# Side-chain chemistry of an antibody Fv against a helical efflux protein surface

A helical surface that mixes exposed hydrophobic side chains with acidic and basic ones poses a difficult chemical problem. A binder has to cover the nonpolar patches without stripping water from nearby charges and leaving them unpaired. The target here, an outer membrane efflux protein from Pseudomonadota (possibly a single domain of it), presents such a surface to an antibody Fv.

Target sequence: MPDAELQVAQNVWINYQGLKVSAENLRISLEIVESAQEAFDASESRYQKGVAAILEVITTQTALANAQQQRIQALAGWQNARIQLAASVGSLDLSTLH

Starting Fv: VH: EVQLQQSGVELVRAGSSVKMSCKASGYSFTKYAMNWVKQRPGQGLEWIGYNYPSKNEYAYNEKFKGKTTLTVDKSSSTAYMQLRSLTSEDSAVYFCARLSPYEDEYYFLYWGQGTTLTVSS VL: DIQMTQIPSSLSASLGDRVSISCRASQDINFGLNWYQQKPDGTIKLLIYFEEIGQSGVPSRFSGSGSGTDYSLTISNLEQEDIATYFCQQGKNNLATFGGGTKLEIK

Folding the sequences together gives this model.
Amino acid sequence: MPDAELQVAQNVWINYQGLKVSAENLRISLEIVESAQEAFDASESRYQKGVAAILEVITTQTALANAQQQRIQALAGWQNARIQLAASVGSLDLSTLH
Amino acid sequence: EVQLQQSGVELVRAGSSVKMSCKASGYSFTKYAMNWVKQRPGQGLEWIGYNYPSKNEYAYNEKFKGKTTLTVDKSSSTAYMQLRSLTSEDSAVYFCARLSPYEDEYYFLYWGQGTTLTVSS
Amino acid sequence: DIQMTQIPSSLSASLGDRVSISCRASQDINFGLNWYQQKPDGTIKLLIYFEEIGQSGVPSRFSGSGSGTDYSLTISNLEQEDIATYFCQQGKNNLATFGGGTKLEIK
Repeated sequence: MPDAELQVAQNVWINYQGLKVSAENLRISLEIVESAQEAFDASESRYQKGVAAILEVITTQTALANAQQQRIQALAGWQNARIQLAASVGSLDLSTLH
Repeated sequence: EVQLQQSGVELVRAGSSVKMSCKASGYSFTKYAMNWVKQRPGQGLEWIGYNYPSKNEYAYNEKFKGKTTLTVDKSSSTAYMQLRSLTSEDSAVYFCARLSPYEDEYYFLYWGQGTTLTVSS
Repeated sequence: DIQMTQIPSSLSASLGDRVSISCRASQDINFGLNWYQQKPDGTIKLLIYFEEIGQSGVPSRFSGSGSGTDYSLTISNLEQEDIATYFCQQGKNNLATFGGGTKLEIK
């Protein structure tokens, strides 16, 4: 019965889809961090010039920290998705050897 | 919009020095490493080094130590590369390039247009 | 230091073709392989970072793959604008090393 081979093939396909999603999340996370960094830099400049309140700096600093955390998670998720796909491909290769 | 505007074409004599510039705009200049890359005619790309203004850090490819000095002017958001004791081997296009915002991610997001240096004998 | 070997050095293909460019590192550089495009006018832009992540604005016909020491860039459905020289680059450490480049021509 080829149930084990079918399950391995399903896992490869699932992991491939997971990799595609994680890659897109990683790309987007870079854009979010760059945007949050520029917002923080701008608020810091306005504060030093006396035209913004410290709350603006703290708010943008918090948004930057959140973006950086999201980036860390996206990177880890993408790295794991690559490992999972590689492992599932190795299992498929072994299951198809005769 | 991030832009890296490099100085114009340089024609200089062998044995002399040259200093070329890379003016940055559209981002906080001191918070990113500025890198320099050499491309001789018909050849690949060689990394020269970087200057990271806010960290007061720099590094050089061993091949270019003694040949190059990388500096910055924070007030004008301009990076400089000086090449000394010029020879025909230094005739090339030189690019500045900015890294990603992450310290451990070494890919160049933005590039200058290049400065062509021709060293005459 | 990490050495990067890129093949072929030049490549000629027709519009609509699918081509692949190979890049090999002297040691494992997982999560550190990037690809750049240099147009004929000399301008350079990032195409792909982390082996497979397409930079914003890069057409989906550009795809990257590989791990460990062996990597490739695949360009499907070649268009006239794809005439360029392509470089791989290791970003495993701050001593960036580039491959020798692949000049792509459309015949």

Numbering runs sequentially along each chain and follows no antibody scheme. Binder residues are marked VH or VL, and unmarked residues belong to the target. All structures and effects on binding are computed, not measured. Each variant is made from the baseline, the best design up to that point, and compared with it.

## 1. VH Y102L

VH Y102L, in CDR-H3, is predicted to boost binding. The original tyrosine lies against target V33 and R71, and leucine keeps both neighbors. The aromatic ring and its hydroxyl therefore appear dispensable. A compact aliphatic group may fit better between a valine and the hydrocarbon stem of an arginine, although the unchanged contacts do not themselves explain the gain. The mutation enters the baseline.

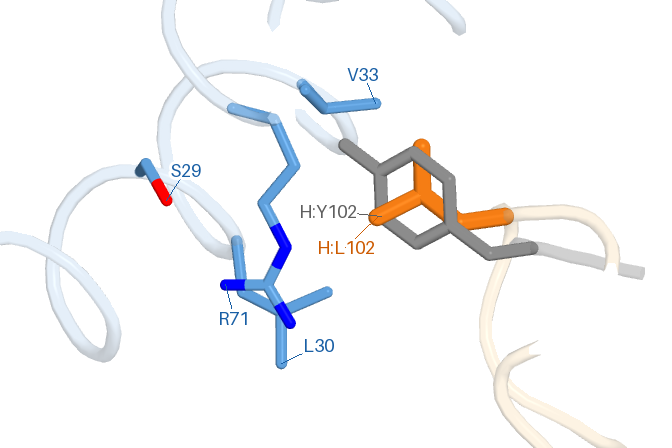
VH Y102L is shown with the old side chain in gray, the new one in orange, and target S29, L30, V33 and R71 in blue. Here and below, any dashes link polar atoms that lie close in one sampled model; the text follows the consensus of the predictions, so the two can differ.

## 2. VH Y32F

With VH Y32F in CDR-H1, predicted affinity is higher. Tyrosine only grazes target Q37, whereas phenylalanine rests against it. The two side chains differ by a single hydroxyl, a group that is costly to bury without a hydrogen-bonding partner. Removing it plausibly lets the ring settle closer to the glutamine. The baseline now carries VH Y32F/Y102L.

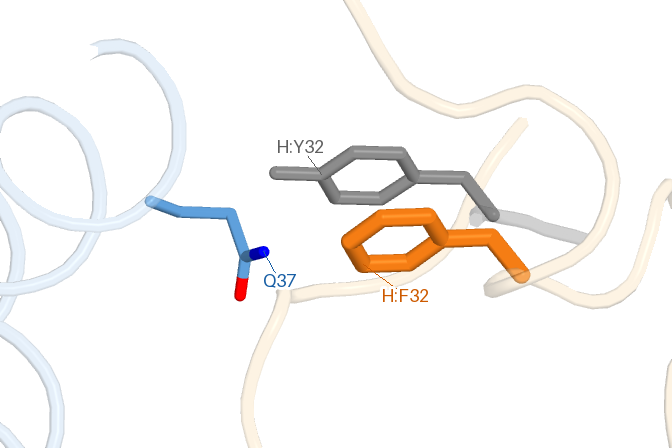
VH Y32F is shown beside target Q37.

## 3. VH S28N

Predicted binding is essentially unchanged by VH S28N in CDR-H1. Serine sits against target D41 and forms a backbone hydrogen bond with it, and asparagine does the same. One small polar side chain seems able to stand in for the other, with the added amide finding no new partner. The baseline keeps serine.

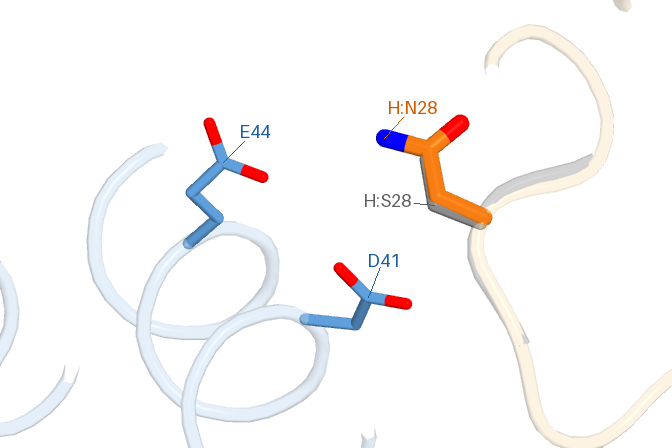
VH S28N is shown with target D41 and E44.

## 4. VL E51R

VL E51R, in CDR-L2, is predicted to diminish binding sharply. The baseline glutamate forms a salt bridge with target R82, and the mutation replaces its negative charge with a longer, positive side chain. The variant cannot be placed reliably on the target, so its contacts are unknown. Loss of the ion pair, compounded by repulsion between two arginines, is a reasonable inference from the baseline structure. The mutation is discarded.

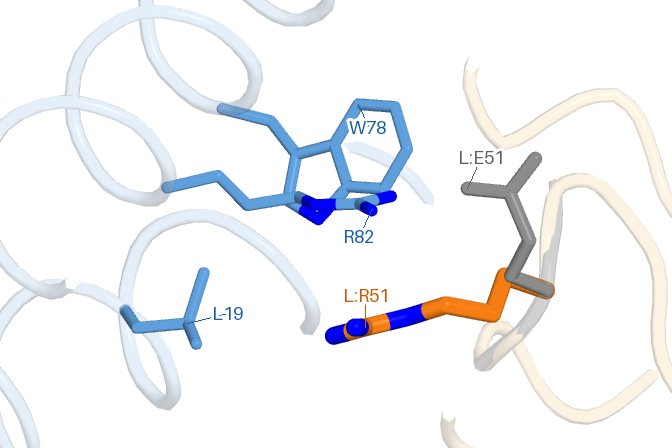
VL E51R is overlaid on the pose of the earlier design, with target L19, W78 and R82 drawn.

## 5. VL E51Q

Computed binding goes down with VL E51Q. Glutamine has nearly the same shape as glutamate but no charge, and in place of the salt bridge it makes only glancing contact with target W78 and R82. The backbone hydrogen bond between framework residue VL G66 and R82 also disappears. Because size hardly changes, this comparison suggests that the negative charge itself helps hold the target arginine. Glutamate stays in the baseline.

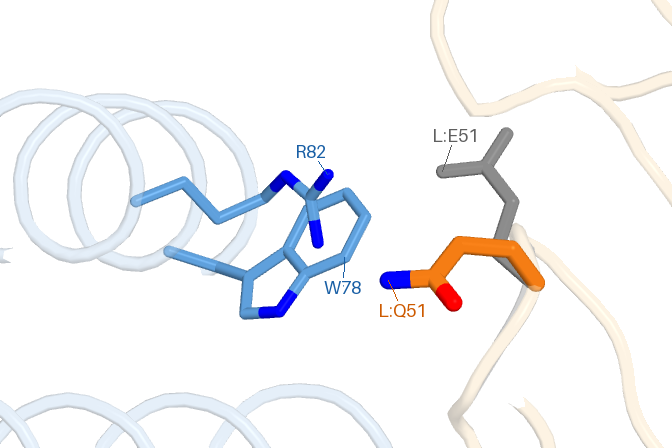
VL E51Q is shown with target W78 and R82.

## 6. VL E51T

VL E51T is computed to be strongly unfavorable. Threonine gives up the salt bridge to target R82 and makes no lasting contact of its own. Elsewhere, VL F31 loses its contact with Q79, and VH S28 no longer lies against D41, so the disturbance reaches both chains.

Threonine lacks the reach of glutamate as well as its charge, which may explain why it fares worse than glutamine. Together, the arginine, glutamine and threonine variants point to a preference for an acidic group that can extend to R82. The baseline is retained.

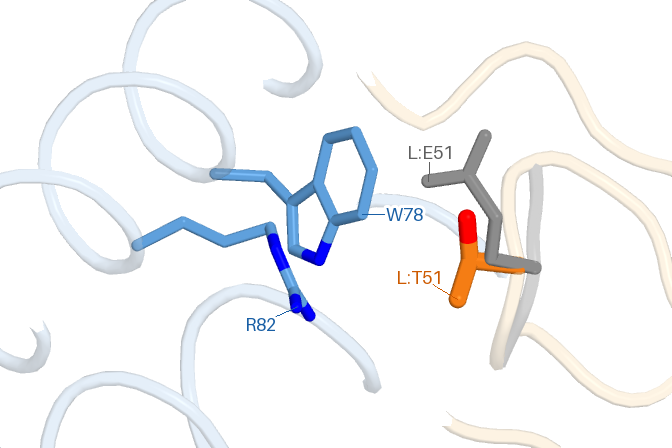
VL E51T is shown alongside target W78 and R82.

## 7. VL G54N

Predicted affinity is lower for VL G54N in CDR-L2. Glycine and asparagine both merely brush target R27, so the contacts do not account for the difference. Glycine can adopt backbone angles that strain most other residues, and it may help shape a loop in which the adjacent VL I53 meets A23, L26, R27 and W78. This explanation is tentative. Glycine is kept.

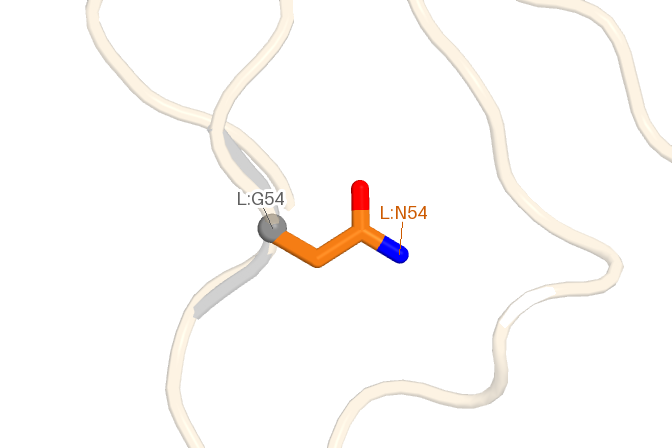
VL G54N is shown, with no target residue near enough to be drawn.

## 8. VL A96P

VL A96P, in CDR-L3, leaves computed binding about where it was. Neither alanine nor proline engages the target consistently. Proline restricts the backbone and removes an amide hydrogen, but this position appears to accept both changes without cost or benefit. The mutation is not carried forward.

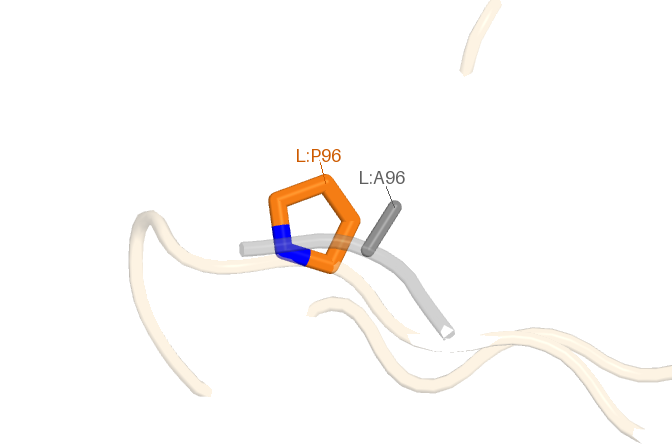
The view of VL A96P includes no target residue, as none lies close enough.

## 9. VH Y110V

VH Y110V, at the end of CDR-H3, is computed to be roughly neutral. Tyrosine lies along target E34 and hydrogen-bonds to it, while valine has no persistent contact with the target. The lost interactions thus seem to contribute little on balance. One possible reason is that E34 has another partner in VH R98, which forms a salt bridge with it, and water can often replace a hydrogen bond at an exposed site. The baseline retains tyrosine.

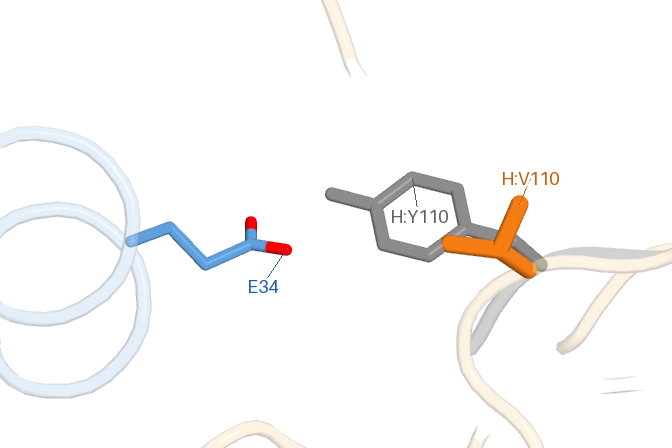
VH Y110V is shown next to target E34.

## 10. VL F50H

Predicted binding is reduced by VL F50H in CDR-L2. Phenylalanine nestles against a hydrophobic cluster formed by target L26, L75 and W78. Histidine still reaches L75 and W78 but no longer meets L26. Packing is also lost between VH S28 and D41, VH L102 and V33, and VH Y107 and L30.

The smaller, more polar imidazole is probably a poorer match for two leucines and a tryptophan. The losses in VH further suggest that the fit at this patch affects how the whole Fv is seated. Phenylalanine remains.

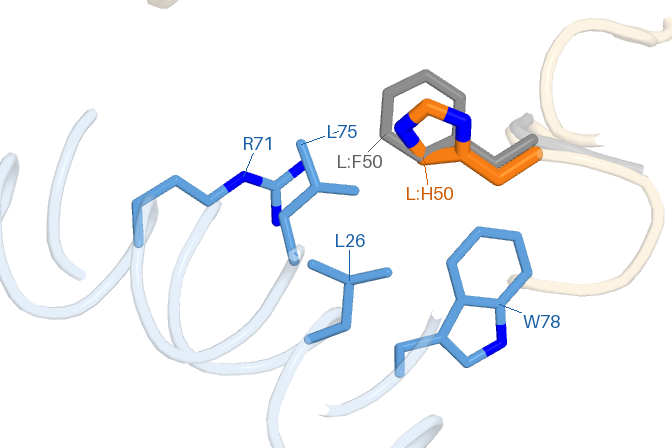
VL F50H is shown among target L26, R71, L75 and W78.

## 11. VH L109A

VH L109A, in CDR-H3, is predicted to diminish binding. Leucine spans target L30 and E34, which lie about one helical turn apart, whereas alanine maintains contact with neither. Trimming the side chain to a methyl group likely leaves space unfilled, either against the helix or within the base of the loop. The baseline keeps leucine.

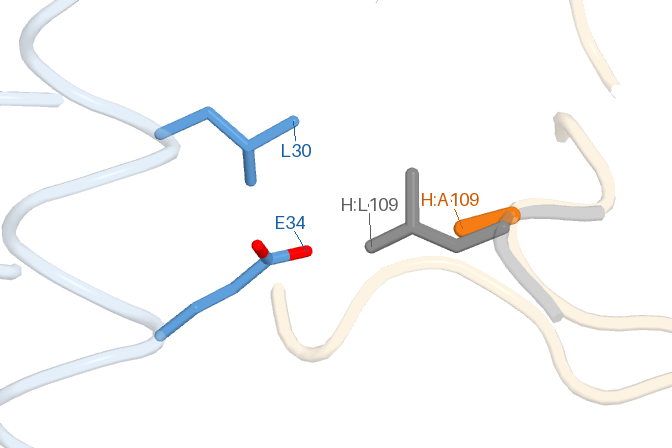
VH L109A is shown with target L30 and E34.

## 12. VH P101A

Computed binding goes up with VH P101A in CDR-H3. Proline rests on target L30, V33 and E34. Alanine instead forms a backbone hydrogen bond with E34 and lies against Q37. Replacing proline restores a backbone NH and relaxes the loop, which plausibly allows the main chain to donate a hydrogen bond to the glutamate.

The predicted gain comes despite the loss of the VH L109 contact with L30 and of the backbone hydrogen bond between VL G66 and R82. Neither appears essential in this setting, which cautions against blaming them alone for the results of VH L109A and VL E51Q. The baseline becomes VH Y32F/P101A/Y102L.

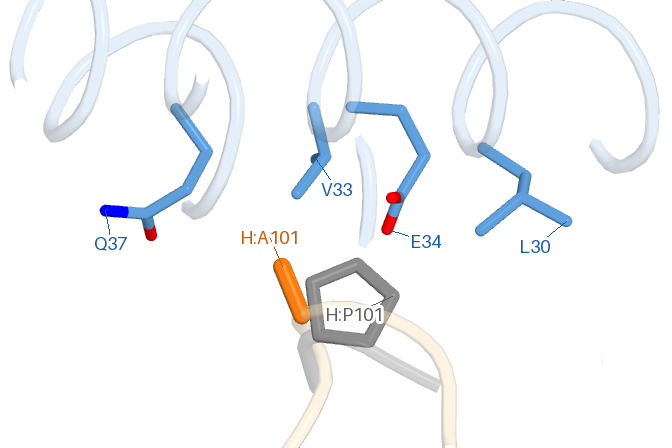
VH P101A is shown with target L30, V33, E34 and Q37.

## 13. VH A33I

Predicted affinity is much lower with VH A33I in CDR-H1. Neither alanine nor isoleucine makes sustained contact with the target, yet VH A101 loses its contact with Q37. That change alone does not readily explain so large an effect. The bulkier, branched side chain may crowd its neighbors within the antibody and displace CDR-H3, acting on the interface indirectly. Alanine is retained.

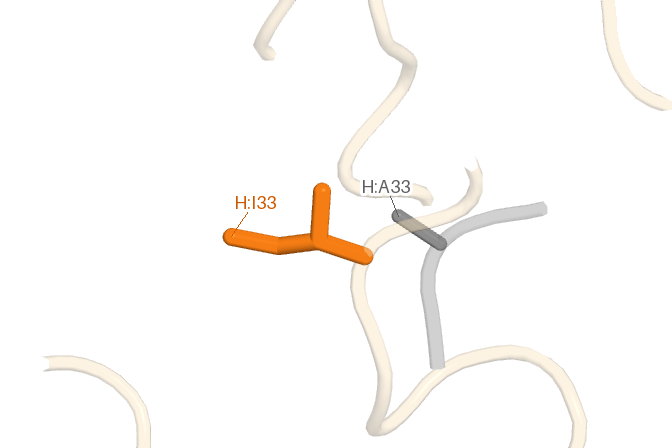
VH A33I is shown without target residues, none being close enough to draw.

## 14. VH S28V

VH S28V is computed to be unfavorable. Valine still touches target D41, but the backbone hydrogen bond seen with serine is gone. Packing also lapses between VH F32 and Q37, VH Y110 and E34, and VL S56 and E31.

Since the larger asparagine is tolerated here in an earlier baseline, size alone is an unlikely cause. A nonpolar, β-branched residue may suit the neighboring aspartate poorly, or it may turn the backbone away from hydrogen-bonding geometry. Serine stays.

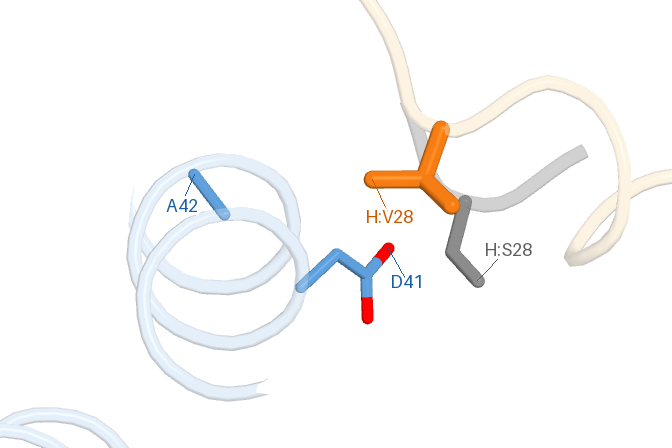
VH S28V is shown beside target D41 and A42.

## 15. VL Y49F

Predicted binding is greatly reduced by the framework mutation VL Y49F. Tyrosine covers target L30 and hydrogen-bonds to R71. Phenylalanine preserves the L30 contact but has no hydroxyl to offer the arginine. CDR-H3 loosens as well, with packing lost between VH A101 and Q37, VH L102 and V33, and VH Y107 and L30.

The hydroxyl may position R71 where VL and CDR-H3 converge on it. The same chemical change is computed to be favorable at VH position 32, suggesting that the value of a tyrosine hydroxyl depends on its partner and surroundings. The baseline keeps VL Y49.

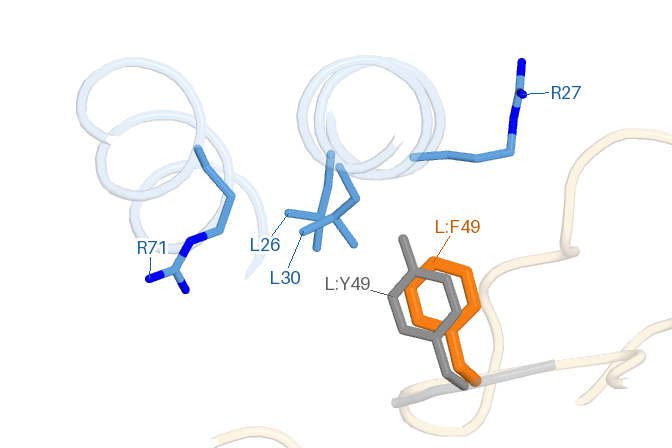
VL Y49F is shown with target L26, R27, L30 and R71.

## The resulting design

The best design overall is VH Y32F/P101A/Y102L, with VL unchanged. Its predicted affinity is much higher than that of the starting Fv, and its interface is modelled with confidence.

Final Fv: VH: EVQLQQSGVELVRAGSSVKMSCKASGYSFTKFAMNWVKQRPGQGLEWIGYNYPSKNEYAYNEKFKGKTTLTVDKSSSTAYMQLRSLTSEDSAVYFCARLSALEDEYYFLYWGQGTTLTVSS VL: DIQMTQIPSSLSASLGDRVSISCRASQDINFGLNWYQQKPDGTIKLLIYFEEIGQSGVPSRFSGSGSGTDYSLTISNLEQEDIATYFCQQGKNNLATFGGGTKLEIK

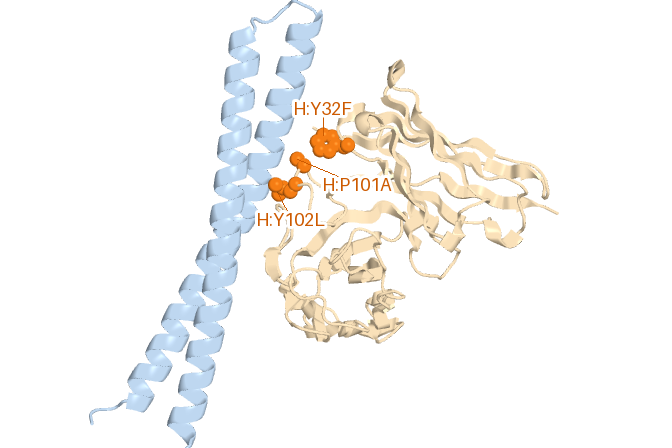
The whole final complex is shown with the target in pale blue, the binder in pale orange, and the side chains that differ from the start as orange spheres.

## What the predictions favor at this site

In VL, the predictions favor a close chemical match to the target's arginines and its hydrophobic cluster. VL E51 supplies a negative charge for R82, and VL Y49 offers a ring to L30 and a hydroxyl to R71. Between them, VL F50 places a nonpolar ring against L26, L75 and W78.

In VH, they favor compact or nonpolar residues along the target helix from L30 to Q37. These are phenylalanine at position 32, leucine at 102 and 109, and alanine at 101, where a backbone hydrogen bond to E34 can form. Near D41, a small polar residue, serine or asparagine, suits VH position 28. The model also has salt bridges from VH K31 to D41 and E44, VH R98 to E34, and VH E105 to R71, although no variant tests their contribution. VH position 110 and VL position 96 each tolerate the one substitution tried.

The predictions argue against neutralizing or reversing the charge of VL E51, removing the hydroxyl of VL Y49, or putting a more polar ring in place of VL F50. They also disfavor truncating VH L109 and placing a branched hydrophobic residue at VH position 28. Finally, they favor keeping VH A33 and VL G54 small, even though these residues make little or no direct contact with the target.